# A nanobody at the helix-and-loop surface of MalT

The nanobody covered a surface of helices and short loops on the HTH-type transcriptional regulator MalT from Thiospirochaeta perfilievii, where basic and polar side chains lay beside hydrophobic ones. Every structure and every verdict on binding came from computed predictions, not measurements.

Target sequence: MILSAISDKKYKLIREYNLSIREVEIVELIVNGLSNNEIGSHLMISTSTVKKHVYNIFTKLNVGSRAQLILQVNRT

Starting nanobody: EVQLQESGGGLVQAGGSLRLSCAASGRTFSINLMGWFRQAPGKEREFVAEINFRGGSTLYADSVKGRFTISRDNAKNTVYLQMNSLKPEDTAVYYCAANEDWTEDYKYWGQGTQVTVSS

Predicted structure:
Amino acid sequence: MILSAISDKKYKLIREYNLSIREVEIVELIVNGLSNNEIGSHLMISTSTVKKHVYNIFTKLNVGSRAQLILQVNRT
Amino acid sequence: EVQLQESGGGLVQAGGSLRLSCAASGRTFSINLMGWFRQAPGKEREFVAEINFRGGSTLYADSVKGRFTISRDNAKNTVYLQMNSLKPEDTAVYYCAANEDWTEDYKYWGQGTQVTVSS
């Protein structure tokens, strides 16, 4: 169930919202509660690079905050 | 650099109403986002509502939509949470939060105010 639900959300995000694979990884980490600094450490990229990805993700999903992103992902 | 102070919590009967306030002080001109979270004993902190200062848009958790309203007093750097039709499950410590950068987690947090809804 949980693994299946994660796979469904990942597939939907890639297909329906045109997120890159890296962007999907970052969305999953945001939903799991990681800060931008923690995401950078996890993916071995700078915090500023993470912020750029987050901005692009927000634009593609038409969301304006991390809370809005989390609510939108959890509803799907 | 930003300080947040909640007020308005208390004890209320089920079906009643409360209005929470959050006053921001310090370098408040840089705030872009303010919101409310709550934490009941033994549970994780959960999102309640937020208001974006740049467009005035609001967002609500599904559990409070239609019952709670977030609003802002632009002149006083104060955000309000009007809580109507309160239920025992709304019992929690309510925290005000603020952020400068919408791509980040909330940076500034209040000390919290207790809301207790009795049946």
């Amino acid at each position: 169930m949980i693994l299946s639900a994660i796979s469904d959300k990942k597939y939907k995000l890639i297909r329906e919202y045109n997120l890159s694979i890296r962007e999907v990884e970052i969305v999953e980490l945001i939903v799991n509660g990681l800060s931008n600094n923690e995401i950078g450490s996890h993916l071995m990229i700078s915090t500023s690079t993470v912020k750029k990805h987050v901005y692009n993700i927000f634009t593609k999903l038409n969301v304006g905050s991390r809370a809005q992103l989390i609510l939108q992902v959890n509803r799907t | 650099e930003v300080q947040l102070q909640e007020s308005g919590g208390g004890l209320v009967q089920a079906g009643g109403s409360l209005r929470l306030s959050c006053a921001a002080s310090g370098r408040t001109f840089s705030i872009n986002l303010m919101g409310w979270f709550r934490q009941a004993p033994g549970k994780e902190r959960e999102f309640v509502a937020e208001i974006n200062f740049r467009g005035g848009s609001t967002l609500y958790a599904d559990s409070v939509k239609g019952r709670f309203t977030i609003s802002r007093d632009n002149a006083k750097n104060t955000v309000y949470l009007q809580m109507n039709s309160l239920k025992p499950e709304d019992t929690a410590v309510y925290y005000c939060a603020a952020n400068e950068d919408w791509t980040e987690d909330y940076k500034y947090w209040g000390q919290g105010t207790q809301v207790t809804v009795s049946s």

Residues were numbered sequentially along each chain, not by an antibody scheme. Each candidate carried one substitution and was compared with its parent, the incumbent, which was the best design so far.

In the starting model, the binder's Phe47 and Leu59 rested on the target helix bearing Ala67 and Leu71. The binder's CDR2 loop also reached target Ser65, while its acidic CDR3 loop lay among target Asn36, Lys51 and Arg66.

## CDR2 and the middle of CDR3

The E50L candidate was built from the starting design and was predicted to be a far weaker binder. Glu50 in CDR2 had formed a hydrogen bond with target Ser65. Leucine's side chain could make no such bond, a likely reason the model found no reliable placement for the binder.

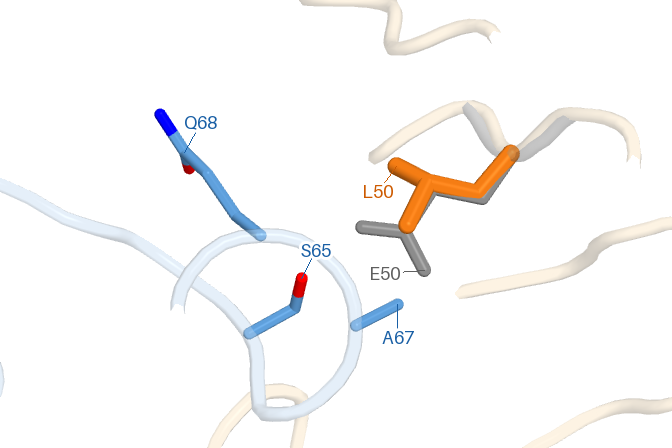
E50L, laid onto the earlier design's pose, with the old side chain gray, the new one orange, and target Ser65, Ala67 and Gln68 blue. Only one of the repeated predictions is pictured each time, with dashes for its possible hydrogen bonds; the text follows the consensus of the predictions, so the two can differ.

Per the model, binding after T103E moved sharply downward. Thr103 in CDR3 had rested against target Val54, Tyr55 and Phe58, with its backbone hydrogen-bonded to Asn36 and Arg66. No convincing complex emerged with glutamate, whose charge probably suited that hydrophobic patch poorly.

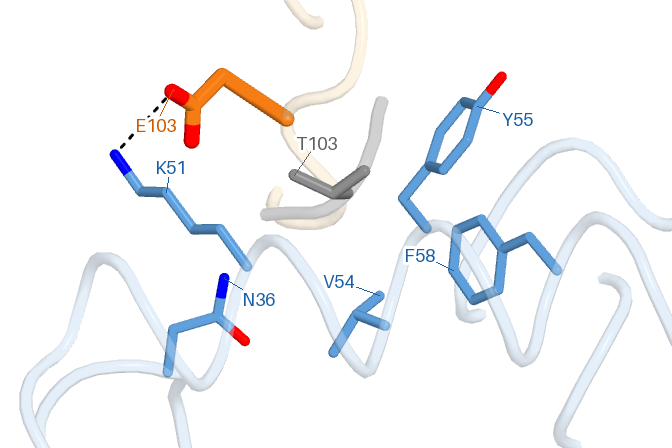
T103E beside target Asn36, Lys51, Val54, Tyr55 and Phe58.

As a result of T103D, predicted affinity also fell steeply. Threonine's packing gave way to an uncertain binding geometry, suggesting that a shorter acid was no easier to accommodate.

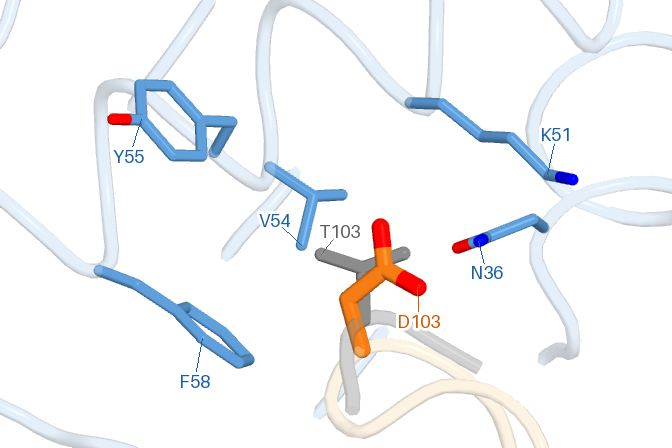
T103D with target Val54, Tyr55 and Phe58.

The T103A candidate was computed to be about as strong as the incumbent, which stayed. Alanine kept the backbone bond to target Asn36 and the packing against Val54 and Tyr55, but lost Phe58 and Arg66. The binder's Glu104 also let go of Asn36. A small neutral residue apparently sufficed despite these losses.

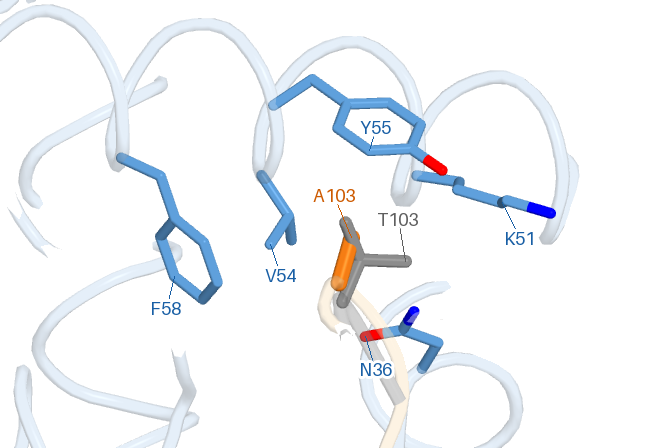
T103A near target Asn36, Val54, Tyr55 and Phe58.

Modelled binding dropped far below the incumbent's after E104Y. The binder's Glu104 had formed a salt bridge with target Lys51 while touching and hydrogen-bonding to Asn36. Tyrosine gave no dependable pose, plausibly because a bulky neutral ring could not replace that charge pairing.

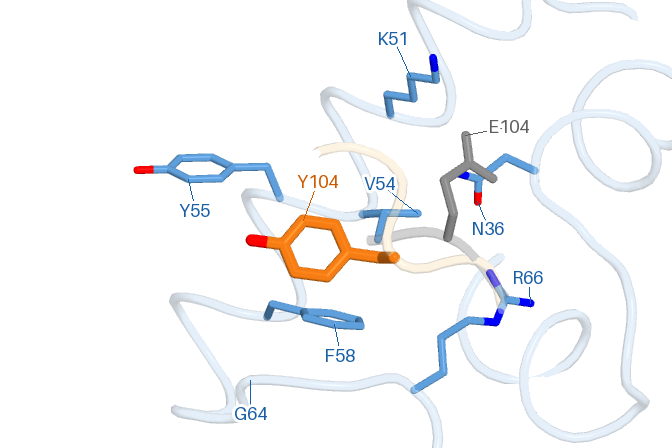
E104Y among target residues including Asn36, Lys51 and Arg66.

With E50S, expected affinity decreased greatly. The binder could no longer be placed with confidence. Although capable of hydrogen bonding, serine may have been too short to reach target Ser65 as glutamate had.

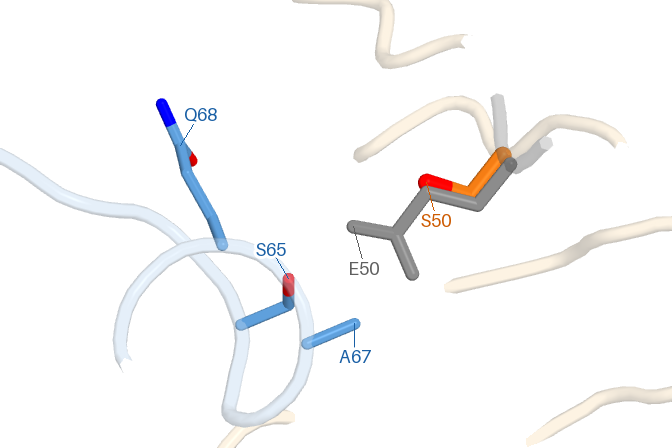
E50S opposite target Ser65, Ala67 and Gln68.

## Around the target's Ser65 loop and Asn36

The W102P candidate was predicted to be a far stronger binder and became the incumbent. The binder's Trp102 had only grazed target Tyr55, Phe58 and the stretch from Gly64 to Arg66. Proline settled against Ser65 and formed a main-chain hydrogen bond with the backbone of Arg66. Removing a large, poorly engaged ring and restricting the backbone may both have helped CDR3 to seat.

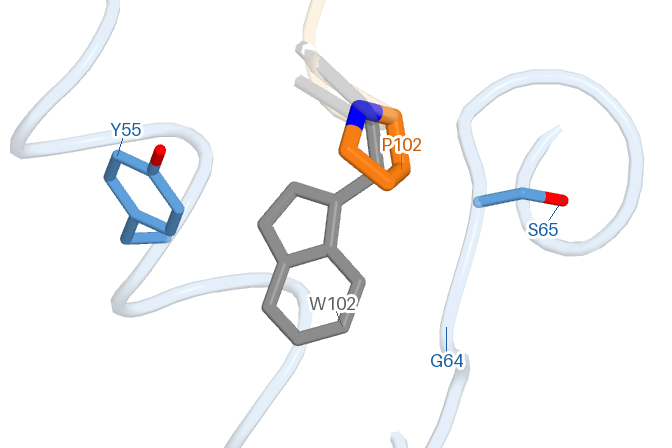
W102P beside target Tyr55, Gly64 and Ser65.

Computed binding stayed roughly level after T103V, and threonine was retained. Valine preserved the backbone bonds to target Asn36 and Arg66 and the packing against Val54, Tyr55 and Phe58. Nearby, binder Asp105 gained contact with target Ser35, while binder Glu104 stopped packing against Asn36. Since valine resembled threonine in shape, the hydroxyl appeared dispensable.

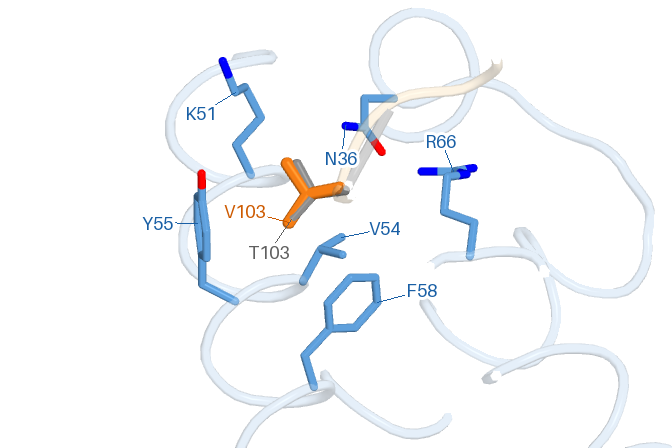
T103V with target Asn36, Val54, Tyr55, Phe58 and Arg66.

E50A caused a large decrease in predicted affinity. Alanine offered nothing to replace glutamate's hydrogen bond to target Ser65, and the docking became uncertain even with Pro102 in the binder.

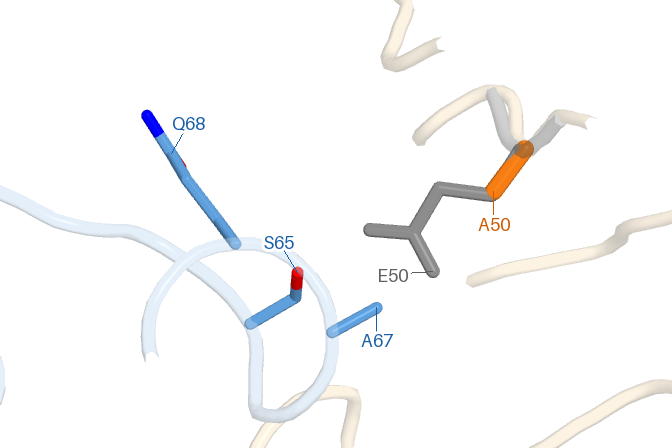
E50A, laid onto the earlier design's pose, near target Ser65, Ala67 and Gln68.

The E104K candidate was much the weaker binder in the model. Where glutamate had engaged target Asn36 and Lys51, lysine merely brushed them and Arg66, and binder Thr103 lost its backbone bond to Asn36. Repulsion from the two basic target residues was a likely cause.

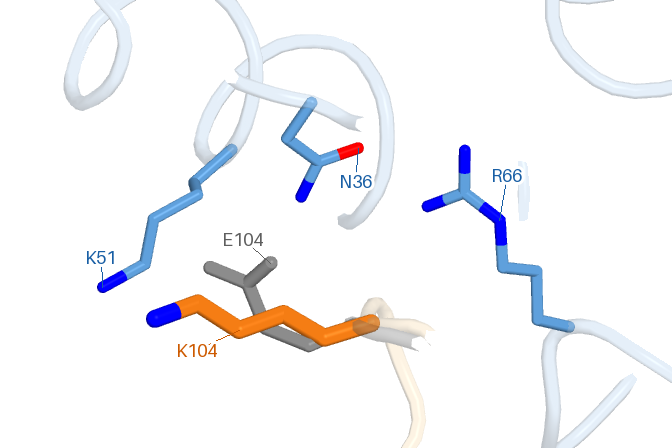
E104K among target Asn36, Lys51 and Arg66.

Predicted binding moved steeply downward after E50H. Histidine skimmed target Ser65 and Ala67 without reproducing glutamate's hydrogen bond, and binder Glu104 lost its hold on target Asn36. The disturbance thus seemed to extend from CDR2 into CDR3.

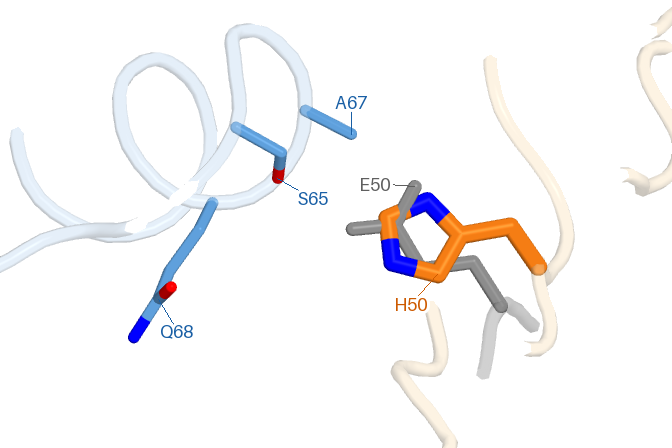
E50H beside target Ser65, Ala67 and Gln68.

## Along CDR3 from its base

As a result of N99L, predicted affinity increased, and the candidate became the incumbent. Neither asparagine nor leucine at this binder position touched the target steadily. Binder Pro102 even lost its contacts with target Ser65 and Arg66, and binder Glu104 its hydrogen bond to Asn36. The contacts did not explain the gain, though an effect on the loop's own packing was possible.

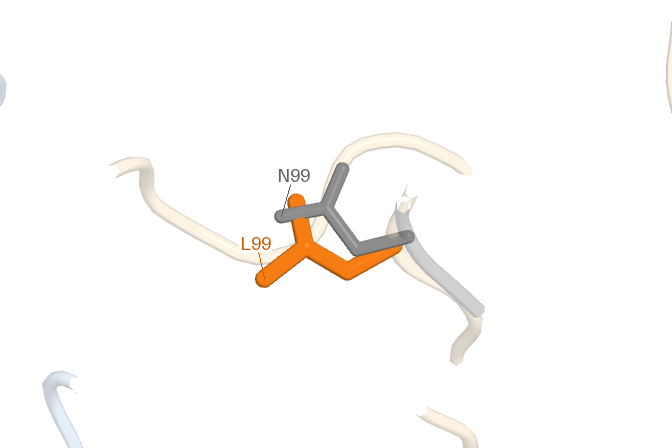
N99L, with no target residue close enough to be drawn.

T103E, now built on a binder carrying Leu99 and Pro102, was predicted to be weaker than the incumbent. This time glutamate kept threonine's backbone bonds and its packing against target Val54, Tyr55 and Phe58, and binder Asp105 gained contact with target Ser35. With the contacts preserved, the penalty probably came from drawing a charged group partly out of water.

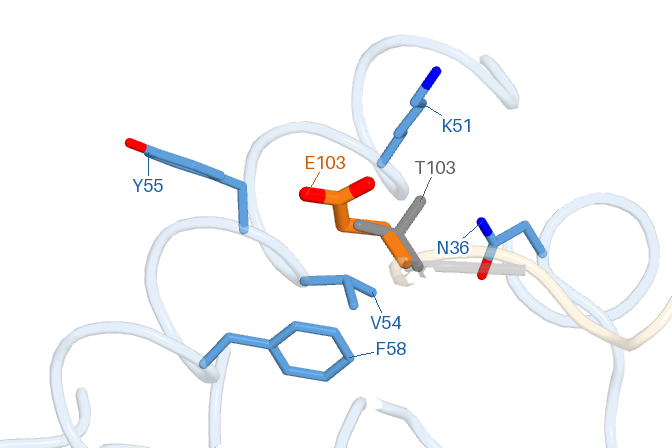
T103E against target Val54, Tyr55 and Phe58.

Per the model, binding moved upward after D105P, which was carried forward. The binder's Asp105 had formed a salt bridge with target Arg66, whereas proline lay against both Arg66 and Ser35. Target Asn36 also gained hydrogen bonds from binder Thr103 and Glu104, the latter reaching its backbone as well. A closer fit across this stretch apparently outweighed the lost charge pair.

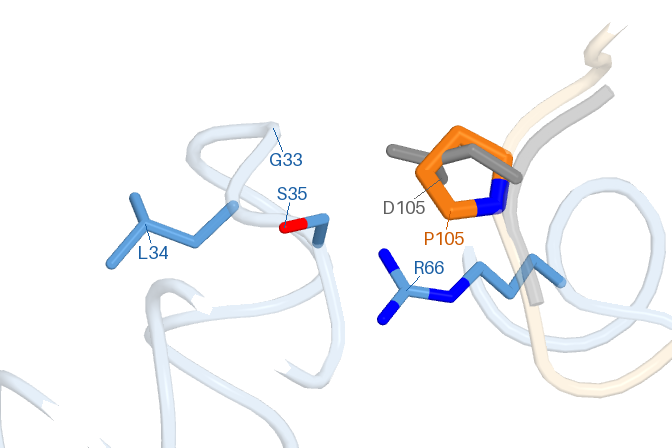
D105P beside target Gly33, Leu34, Ser35 and Arg66.

## On either side of the target's Arg66

When E50H was made in this incumbent, computed affinity decreased sharply. The hydrogen bond to target Ser65 again gave way to glancing contact with Ser65 and Ala67. Binder Pro102 regained its packing against Ser65, but the remodelled CDR3 evidently could not compensate.

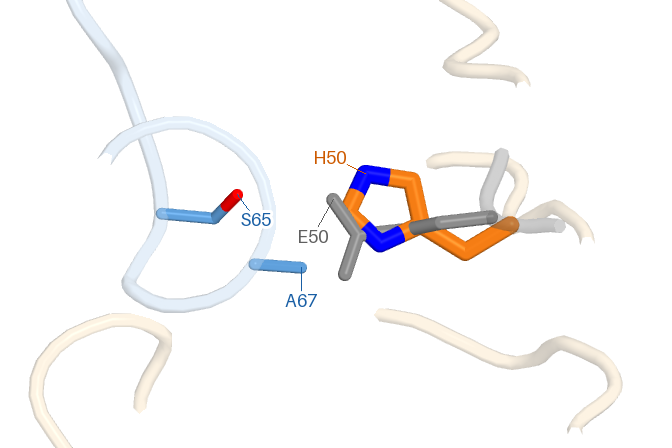
E50H near target Ser65 and Ala67.

The P105G candidate was modelled as a weaker binder than the incumbent. Glycine lost proline's contact with target Ser35 and scarcely reached Arg66, and the hydrogen bonds to Asn36 that had arrived with proline disappeared. Lost packing and a looser backbone could both have contributed.

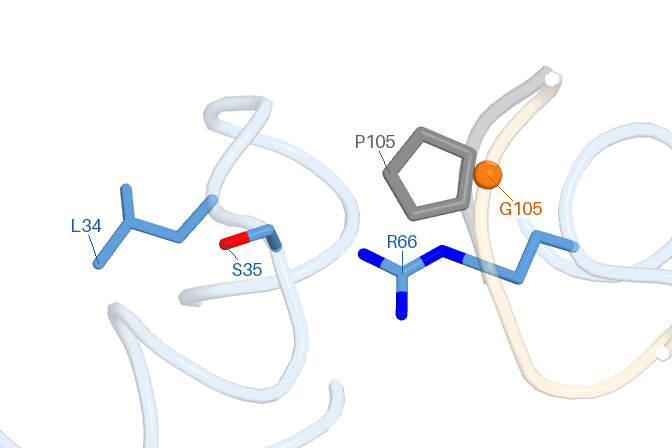
P105G with target Leu34, Ser35 and Arg66.

Predicted binding moved neither clearly up nor down after P105N, so proline stayed. Asparagine gave up target Ser35 but still lay against Arg66, and it hydrogen-bonded to that residue and to the backbone of Gly33. Proline's ring therefore seemed replaceable by a neutral side chain that engaged the same region.

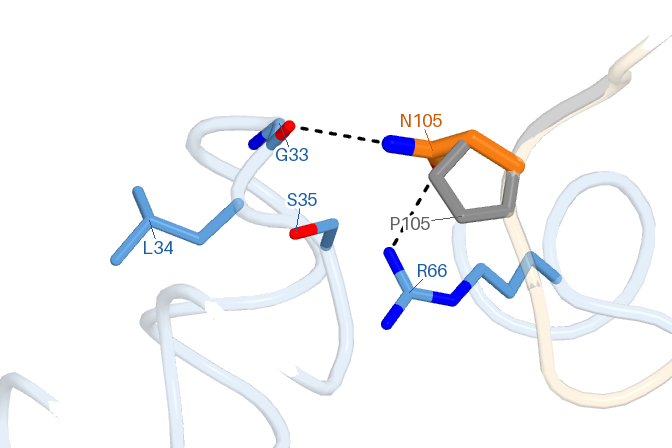
P105N beside target Gly33, Leu34, Ser35 and Arg66.

With T103K, expected affinity decreased. Lysine kept the packing against target Val54 and Phe58, added Tyr55 and retained the backbone bond to Arg66, but lost threonine's bonds to Asn36. Binder Pro102 gained contact with target Ser65, while the salt bridge from binder Asp101 to target Lys51 broke. Together with the acidic substitutions, this suggested that position 103 disfavored charge of either sign.

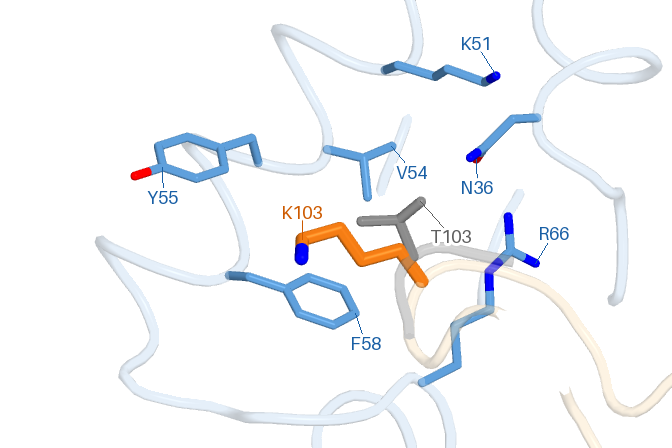
T103K among target Asn36, Lys51, Val54, Tyr55, Phe58 and Arg66.

## The interface as a whole

The best design combined W102P, N99L and D105P. It was predicted to bind far more strongly than the start, with a confidently modelled interface.

Final nanobody: EVQLQESGGGLVQAGGSLRLSCAASGRTFSINLMGWFRQAPGKEREFVAEINFRGGSTLYADSVKGRFTISRDNAKNTVYLQMNSLKPEDTAVYYCAALEDPTEPYKYWGQGTQVTVSS

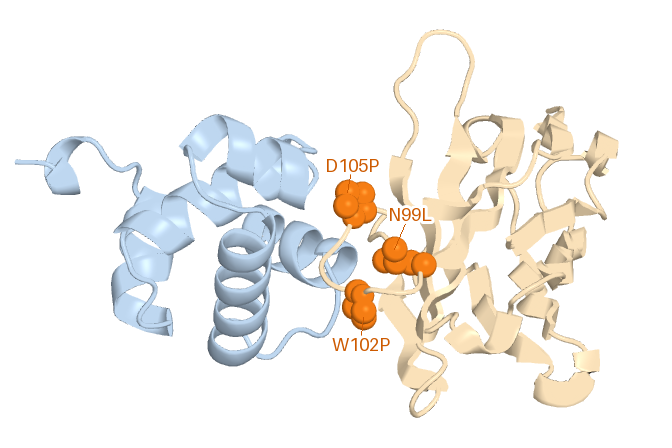
The final complex, with the target pale blue, the binder pale orange, and the side chains changed by N99L, W102P and D105P as orange spheres.

The predictions favored a binder with glutamate at position 50, reaching target Ser65, and at position 104, engaging target Asn36. They favored proline over tryptophan at 102, beside the backbone of target Arg66, and a small neutral residue at 103, where threonine, valine and alanine served about equally against the hydrophobic patch around target Val54. At 105, proline or asparagine suited the region between the target's Gly33–Ser35 stretch and Arg66. Leucine was preferred to asparagine at 99, without steady target contact.

The binder's Phe47 and Leu59 supplied hydrophobic packing against target Ala67 and Leu71, and its Asp62 and Asp101 paired with target Arg75 and Lys51, respectively. None of these was varied, so their importance remained untested.

The predictions argued against replacing either glutamate, against glycine at 105, and against a charge at 103. Although this target surface carried several basic residues, the modelled value of an acidic side chain depended on exactly where it sat.